# Shaping a helical minibinder against a LIM and calponin homology protein

The target sequence, from LIM and calponin homology domains-containing protein 1-like of Clupeocephala, is: MASPGDDSASNAQLDQAESADASPEPAFQEAQKWIEAVTGRSFGDKDFRSGLENGILLCELLSSIKPGLVKKINRLPAPIAGLDNLTMFLRGCEELGLKGSQLFDPGDLQDTSIRANLTYVCACVWANRQKQEEEKEVSAKEATFLF

The starting binder, a 94-residue miniprotein, is: SDEEKEDFLEFVREILEALATSSSSSIRAAAVEILLAVIKRGAKKFPKSEEKRKELEKDAKKITRMAENKMKKGKKFSEDDAELVEKFAKRLVQ

Co-folded model of the target and the binder:
Amino acid sequence: MASPGDDSASNAQLDQAESADASPEPAFQEAQKWIEAVTGRSFGDKDFRSGLENGILLCELLSSIKPGLVKKINRLPAPIAGLDNLTMFLRGCEELGLKGSQLFDPGDLQDTSIRANLTYVCACVWANRQKQEEEKEVSAKEATFLF
Amino acid sequence: SDEEKEDFLEFVREILEALATSSSSSIRAAAVEILLAVIKRGAKKFPKSEEKRKELEKDAKKITRMAENKMKKGKKFSEDDAELVEKFAKRLVQ
């Protein structure tokens, strides 16, 4: 297996695999794993871009973090539906308190020119993970207060 | 705009903090990749002249290339690397 050349090459003795790590980028893997865990949905056979480009999973992510944050997810297959969802997702992120450096532009998912654009999406997902952890702590304190 | 600079530095610090405290190598690798992307975006956004932007983007590329070469060789992003990145982030917003 090509990636196990790296786990076997952690031992640096295997010359059959290239020294370059051919495995998926860790940022994509961590973002995808967390999105799946929080939403209960799977990317299936889609890659990071194709799984997120229609904005549905991202909007479901926000709904899972804070119910009511996203009102109406557009599930039509048209490209404009994806843009509507991404716009709504980014607005919801701002309502959670994310700032400009933590956000991405819809083109970061829809432009195929460079991988750095997809990593801005990962940064946004990372920031939302932090907000989920903060929201859980606040909710625990509120439950304690009410009791 | 001063608020944006402070928010940027805080986000950089949050990522660096997660990098320093996480026991998961995959989370640390993800944090490095995200950190470098955030720095690259900052280098495009905060410089006030195109000449300064080009200079700082060039420096951001050097930092990115160094970090990518380390990851390619299986080396960890060190505490010295984190200090370099944080100091560069501060320079971006000055």

The site combines two helical stretches of the target, around P24 to E30 and T119 to E134, with loops that include K99 to F104. The binder faces it mainly with helices 1 and 2. All structures and effects described here come from computational prediction of the interface, not from measurement. Each trial mutates the current lead, which at first is the starting binder.

## The contact face of helix 2

Binder residue S26 hydrogen-bonds to the target's E30. With S26T, the binder is expected to bind less tightly, and the mutation is dropped. Threonine keeps the hydrogen bond, so the contacts do not explain the loss.

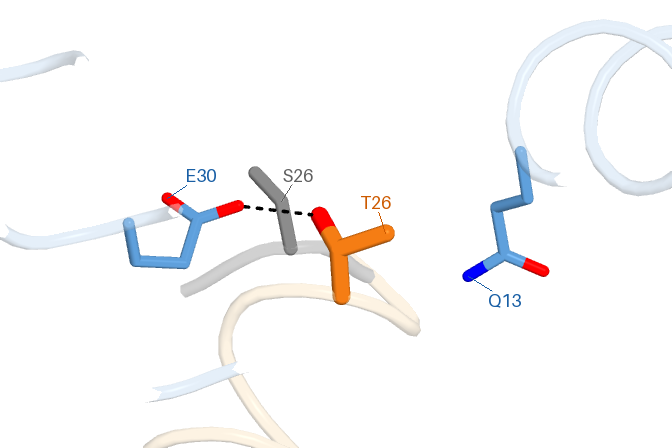
S26T is shown with target residues Q13 and E30, with the old side chain gray, the new one orange and the target's residues blue, as in every close-up. Dashes in these pictures mark polar contacts in a single prediction; a bond that most other predictions lack is treated as absent in the text.

Further along the helix, A37 rests against the target's T119 and Y120. What happens to predicted binding with A37T is that it goes down, so alanine stays. Threonine meets the same partners, but its branched, partly polar side chain probably suits this close approach less well than a methyl group.

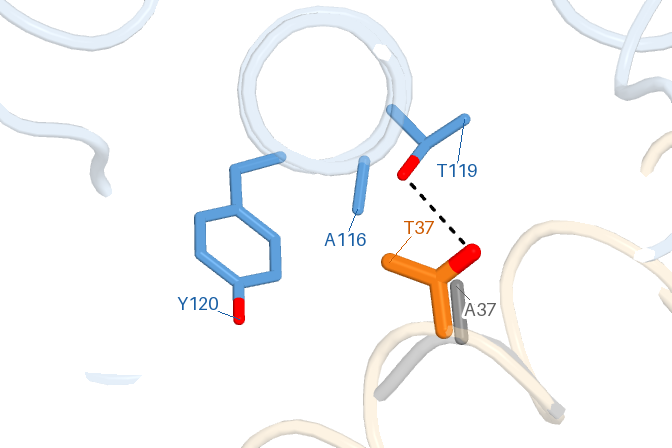
A37T is shown with target residues A116, T119 and Y120, with the old binder laid onto the new pose.

## Where helices 1 and 2 meet the target's loop and helix

The binder's F11, on helix 1, lies against S101, Q102, A123 and A127 of the target. Consider F11I, which is predicted to worsen binding sharply and is discarded. The variant has no reliable bound pose. Isoleucine is hydrophobic too, but it probably cannot span loop and helix as a flat ring does.

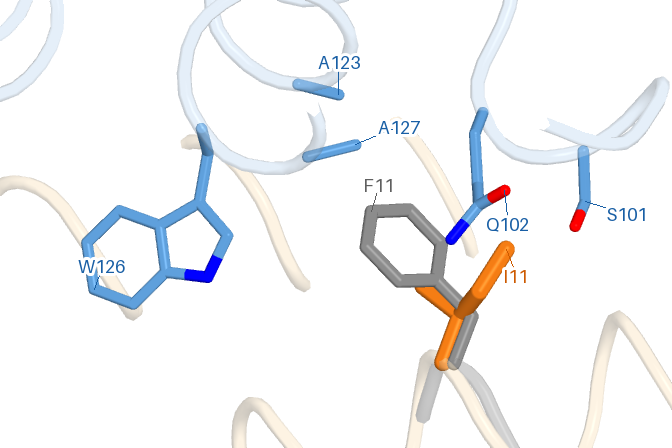
F11I is shown with target residues including S101, Q102, A123 and A127, with the variant laid onto the earlier pose.

The next trial combines I27Y and R41Q on helix 2. I27 touches the target's W126, while R41 lies against the target's Y120 and hydrogen-bonds to its L103 backbone. With both mutations, the binder is expected to bind far less tightly, and neither is kept. No dependable pose emerges. Tyrosine may crowd the tryptophan, or glutamine may fall short of the backbone, but the trial cannot separate these possibilities.

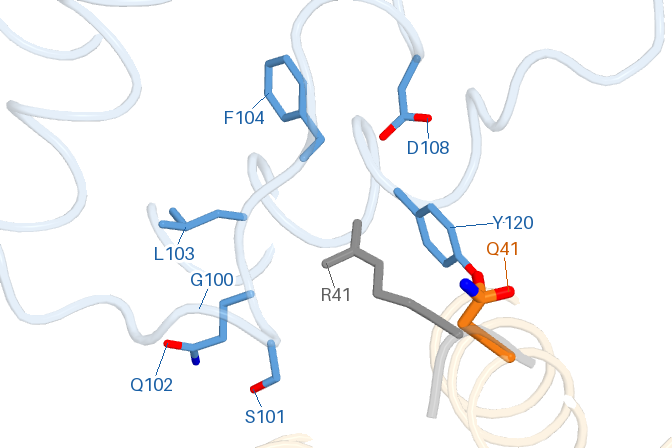
R41Q is shown with target residues including L103, F104 and Y120.

F11N returns to the binder's ring between the target's S101 and Q102 on one side and A123 and A127 on the other. Predicted binding falls steeply, and phenylalanine remains. Again the binder finds no convincing placement. Since both a small polar residue and a branched hydrophobic one fare badly, the size and shape of the ring seem to matter.

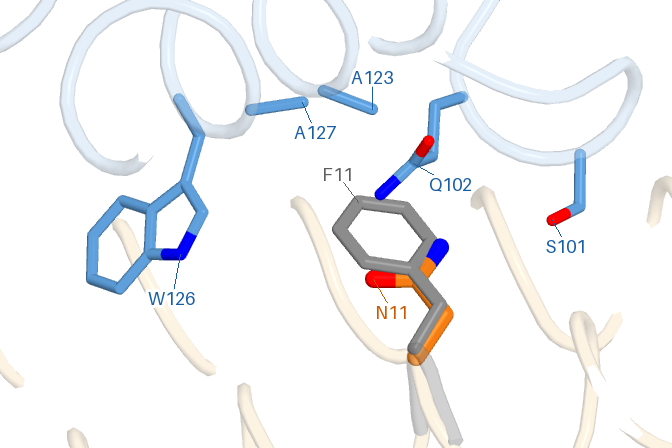
F11N is shown with target residues including S101, Q102, A123 and A127, with the variant laid onto the earlier pose.

## The glutamates at positions 14 and 33

Binder residue E14, on helix 1, only grazes the target's Q102. Consider E14L, which greatly worsens computed binding and is not adopted. The pose becomes uncertain, and the loss of so light a contact does not account for that.

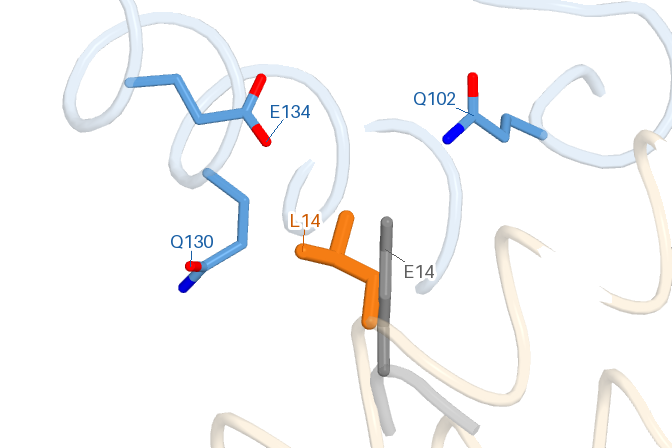
E14L is shown with target residues Q102, Q130 and E134.

On helix 2, E33 lies against the target's E25, P26 and A27 and hydrogen-bonds to the A27 backbone. Its negative charge sits close to that of E25. With E33K, the binder is expected to bind much less tightly, so the lead is unchanged. No trustworthy pose is found. Reversing the charge ought to relieve repulsion, which suggests that charge alone does not govern this position.

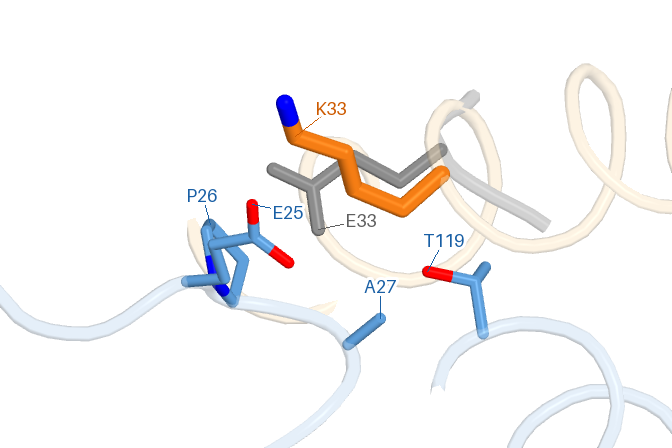
E33K is shown with target residues E25, P26, A27 and T119, with the variant laid onto the earlier pose.

E14W puts a large aromatic group in place of the glutamate that brushes the target's Q102. Predicted binding drops a long way, and the mutation is set aside. The new ring reaches the target's W126 and Q130, but the pose shifts. Binder I34 gains the target's A27, while binder F8 loses target S101 and binder F11 loses both S101 and Q102. The new packing seems to come at the cost of the hold on the loop.

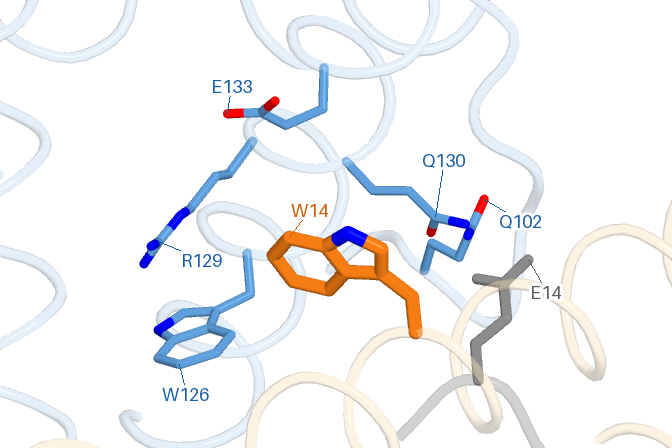
E14W is shown with target residues including Q102, W126 and Q130.

E33V also removes the binder's acid from beside the target's E25, P26 and A27. Consider this mutation, which is predicted to improve binding and gives the new lead. Valine nestles against the target's P24 and A27. Binder E68 gains target A22, although binder F8 and A30 lose target S101 and P26, respectively. A compact nonpolar side chain probably suits the proline and alanine while avoiding repulsion from E25, whereas lysine only exchanges one long, charged group for another.

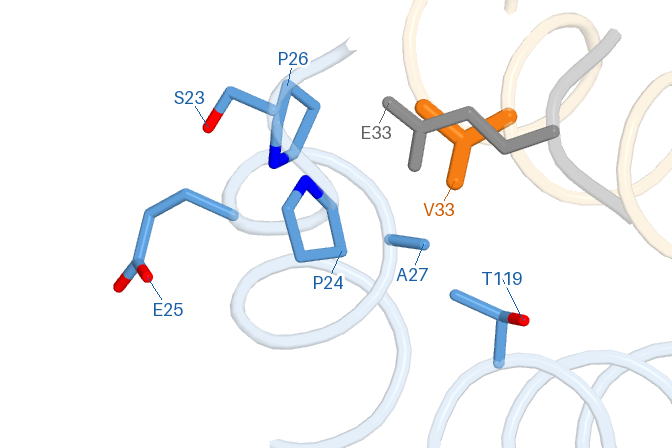
E33V is shown with target residues including P24, E25, A27 and T119.

## The rim and the supporting helices

F8Y, on helix 1, is paired with K72Y, on helix 3. In the current lead, F8 and K72 make only glancing contact with the target's S101 and S19, respectively. With the pair, the binder is expected to bind about as tightly, and neither is carried forward. Y8 remains marginal, while Y72 lies against the target's E18 and A22 and hydrogen-bonds to its S23 backbone. Contacts with this probably flexible segment may be worth little.

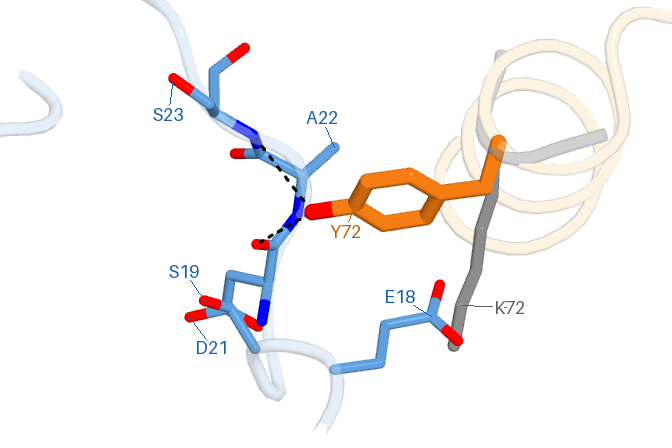
K72Y is shown with target residues including E18, A22 and S23, with the old binder laid onto the new pose.

Binder residue A82, on helix 4, has no persistent contact with the target. With A82V, predicted binding goes up, and this variant becomes the lead. V82 does not engage the target either, but binder V33 now also touches the target's T119. The effect is presumably indirect, perhaps through the packing of the binder's own helices.

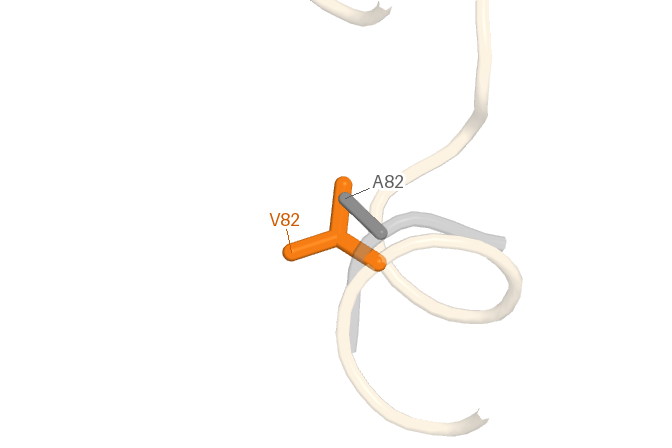
A82V is shown with no target residue close enough to be drawn.

## Helix 1 and the face around the target's W126

In this lead, binder E14 touches the target's Q130 and sits near the like charge of its E134. Consider E14L together with P47A, in a binder loop that makes no lasting target contact. The pair worsens computed binding and is dropped. Leucine keeps the Q130 contact, but the pose moves and binder F11 loses a contact that it makes in the lead with the target's W126. That loss may matter, though it cannot be assigned to either mutation.

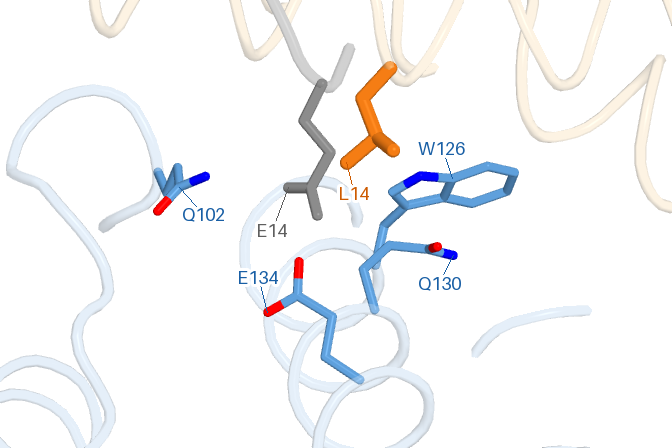
E14L is shown with target residues Q102, W126, Q130 and E134.

The binder's I34, on helix 2, sits against the target's C122, A123 and W126. With I34H, the binder is expected to bind far less tightly, so isoleucine stays. The complex no longer has a well-defined pose. A polar imidazole is probably a poor match for this largely nonpolar patch.

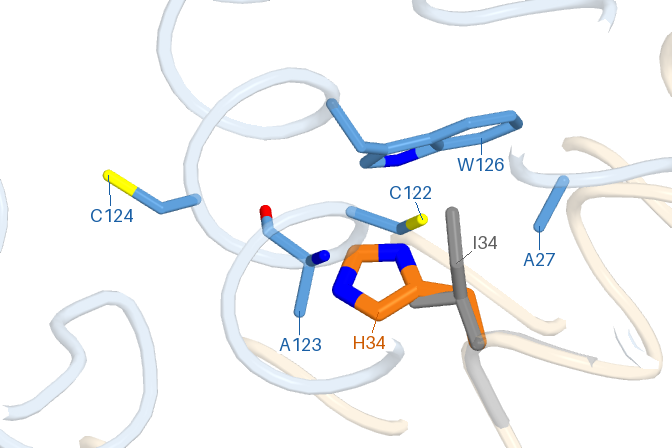
I34H is shown with target residues including C122, A123 and W126, with the variant laid onto the earlier pose.

E14L is now tried alone on the same lead, replacing the glutamate beside the target's Q130 and E134. Predicted binding goes down sharply, and the mutation is rejected. Leucine makes only faint contact with E134. Whatever is gained by removing the like charge apparently does not make up for the change.

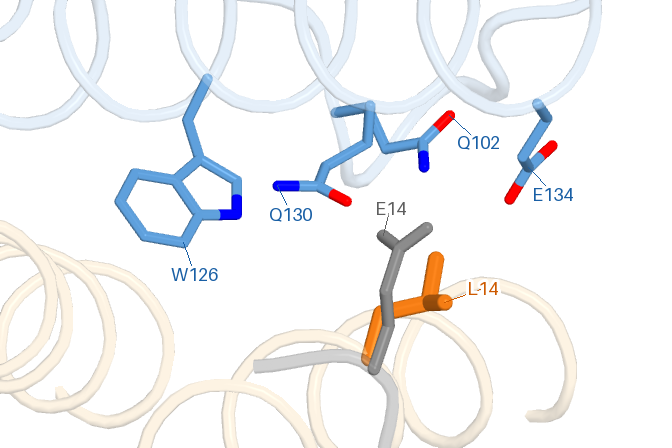
E14L is shown on this lead with target residues Q102, W126, Q130 and E134.

Binder L9 belongs to helix 1 but makes no regular contact with the target. Consider L9V, which leaves computed binding about the same and is not retained. Valine also stays clear of the target, consistent with a position that contributes little to the interface.

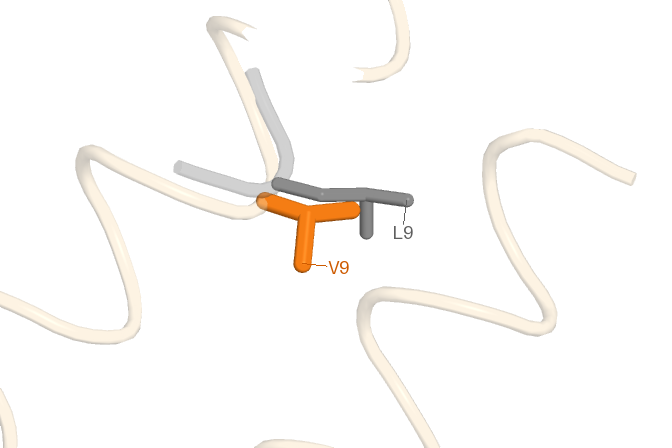
L9V is shown with no target residue near enough to appear.

D7E is combined with R65L. Binder D7, on helix 1, rests against the target's K99 and forms a salt bridge with it, while R65, on helix 3, has no stable target contact. With both, the binder is expected to bind about as tightly, and the lead stands. E7 preserves the packing and the salt bridge, and L65 gains no partner. The flexible lysine can probably accommodate either acid.

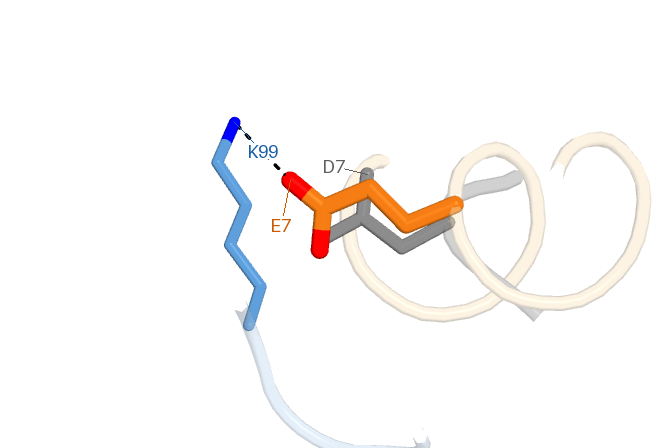
D7E is shown with target residue K99.

A31L comes with K54R. Binder A31, on helix 2, touches the target's W126, whereas K54, on helix 3, has no sustained target contact. Predicted binding goes up, and both mutations enter the lead. L31 still meets W126, and R54 remains off the interface. Leucine plausibly covers more of the indole ring than alanine does, but neither mutation is tested alone, so the gain belongs to the pair.

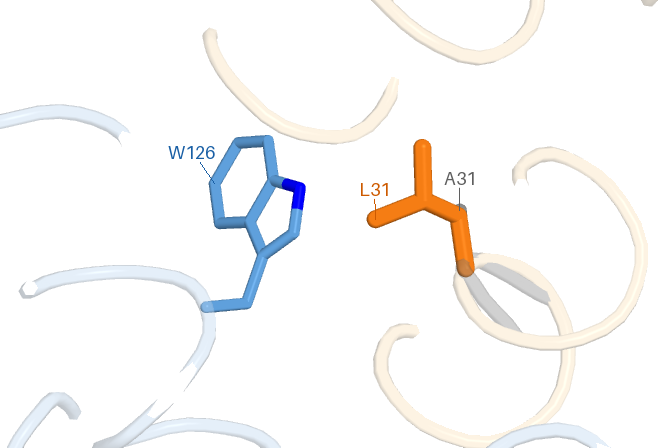
A31L is shown with target residue W126, with the old binder laid onto the new pose.

Binder E14 still lies near the negative charge of the target's E134. Consider E14L with K58R, at a helix 3 position that has no consistent target contact. Together they leave predicted binding roughly unchanged and are not adopted. L14 now lies against the target's W126 and Q130, while R58 finds no partner. The cost of leucine seems to depend on the surrounding sequence, though K58R could also be offsetting it.

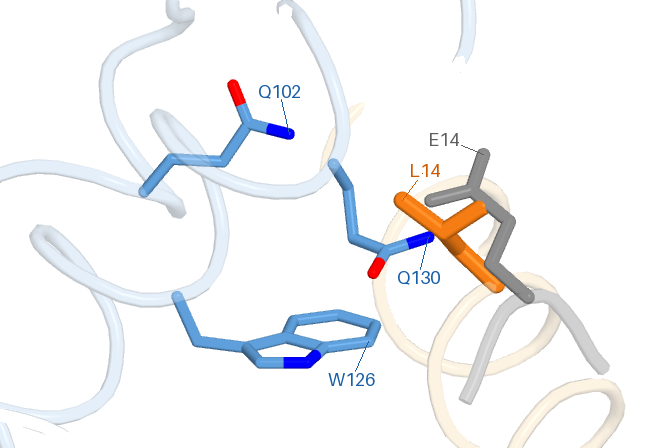
E14L is shown with target residues Q102, W126 and Q130.

## What the target asks of a binder

The best design overall is: SDEEKEDFLEFVREILEALATSSSSSIRAALVVILLAVIKRGAKKFPKSEEKRRELEKDAKKITRMAENKMKKGKKFSEDDVELVEKFAKRLVQ

It carries A31L, E33V, K54R and A82V. Its modelled interface is confidently placed, and it is predicted to bind far better than the starting binder.

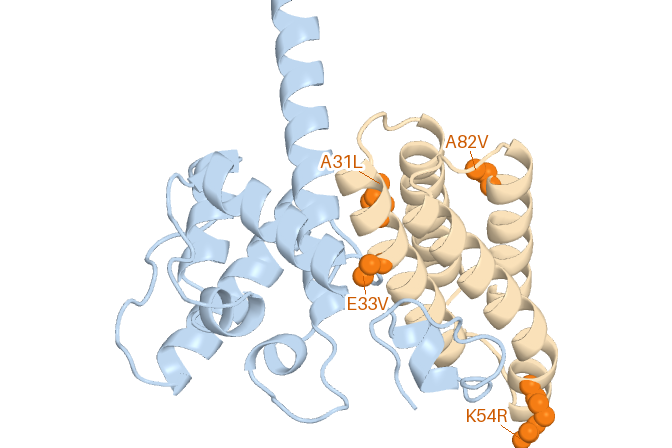
The whole final complex is shown with the target pale blue, the binder pale orange and the side chains that differ from the start as orange spheres.

The predictions favor a hydrophobic center built around the target's A123 and W126. The binder supplies an aromatic ring at position 11, which also reaches the target's S101 and Q102, and an aliphatic side chain at 34. Leucine at 31 fits alongside, though its support comes only with K54R. Binder position 33 favors a compact nonpolar residue against the target's P24, A27 and T119, and position 37 favors alanine over threonine. Away from the interface, valine at 82 appears to help indirectly.

Polar contacts surround this center. The favored binder has an acid at 7 for the target's K99, serine at 26 for its E30, and arginine at 41 for its L103 backbone and Y120, although that arginine is never varied alone.

The predictions argue against giving up the binder's ring at 11, placing histidine at 34 or lysine at 33, and combining I27Y with R41Q. They also favor leaving binder E14 in place despite the target's nearby E134, since no variant with a hydrophobic residue there improves on its lead.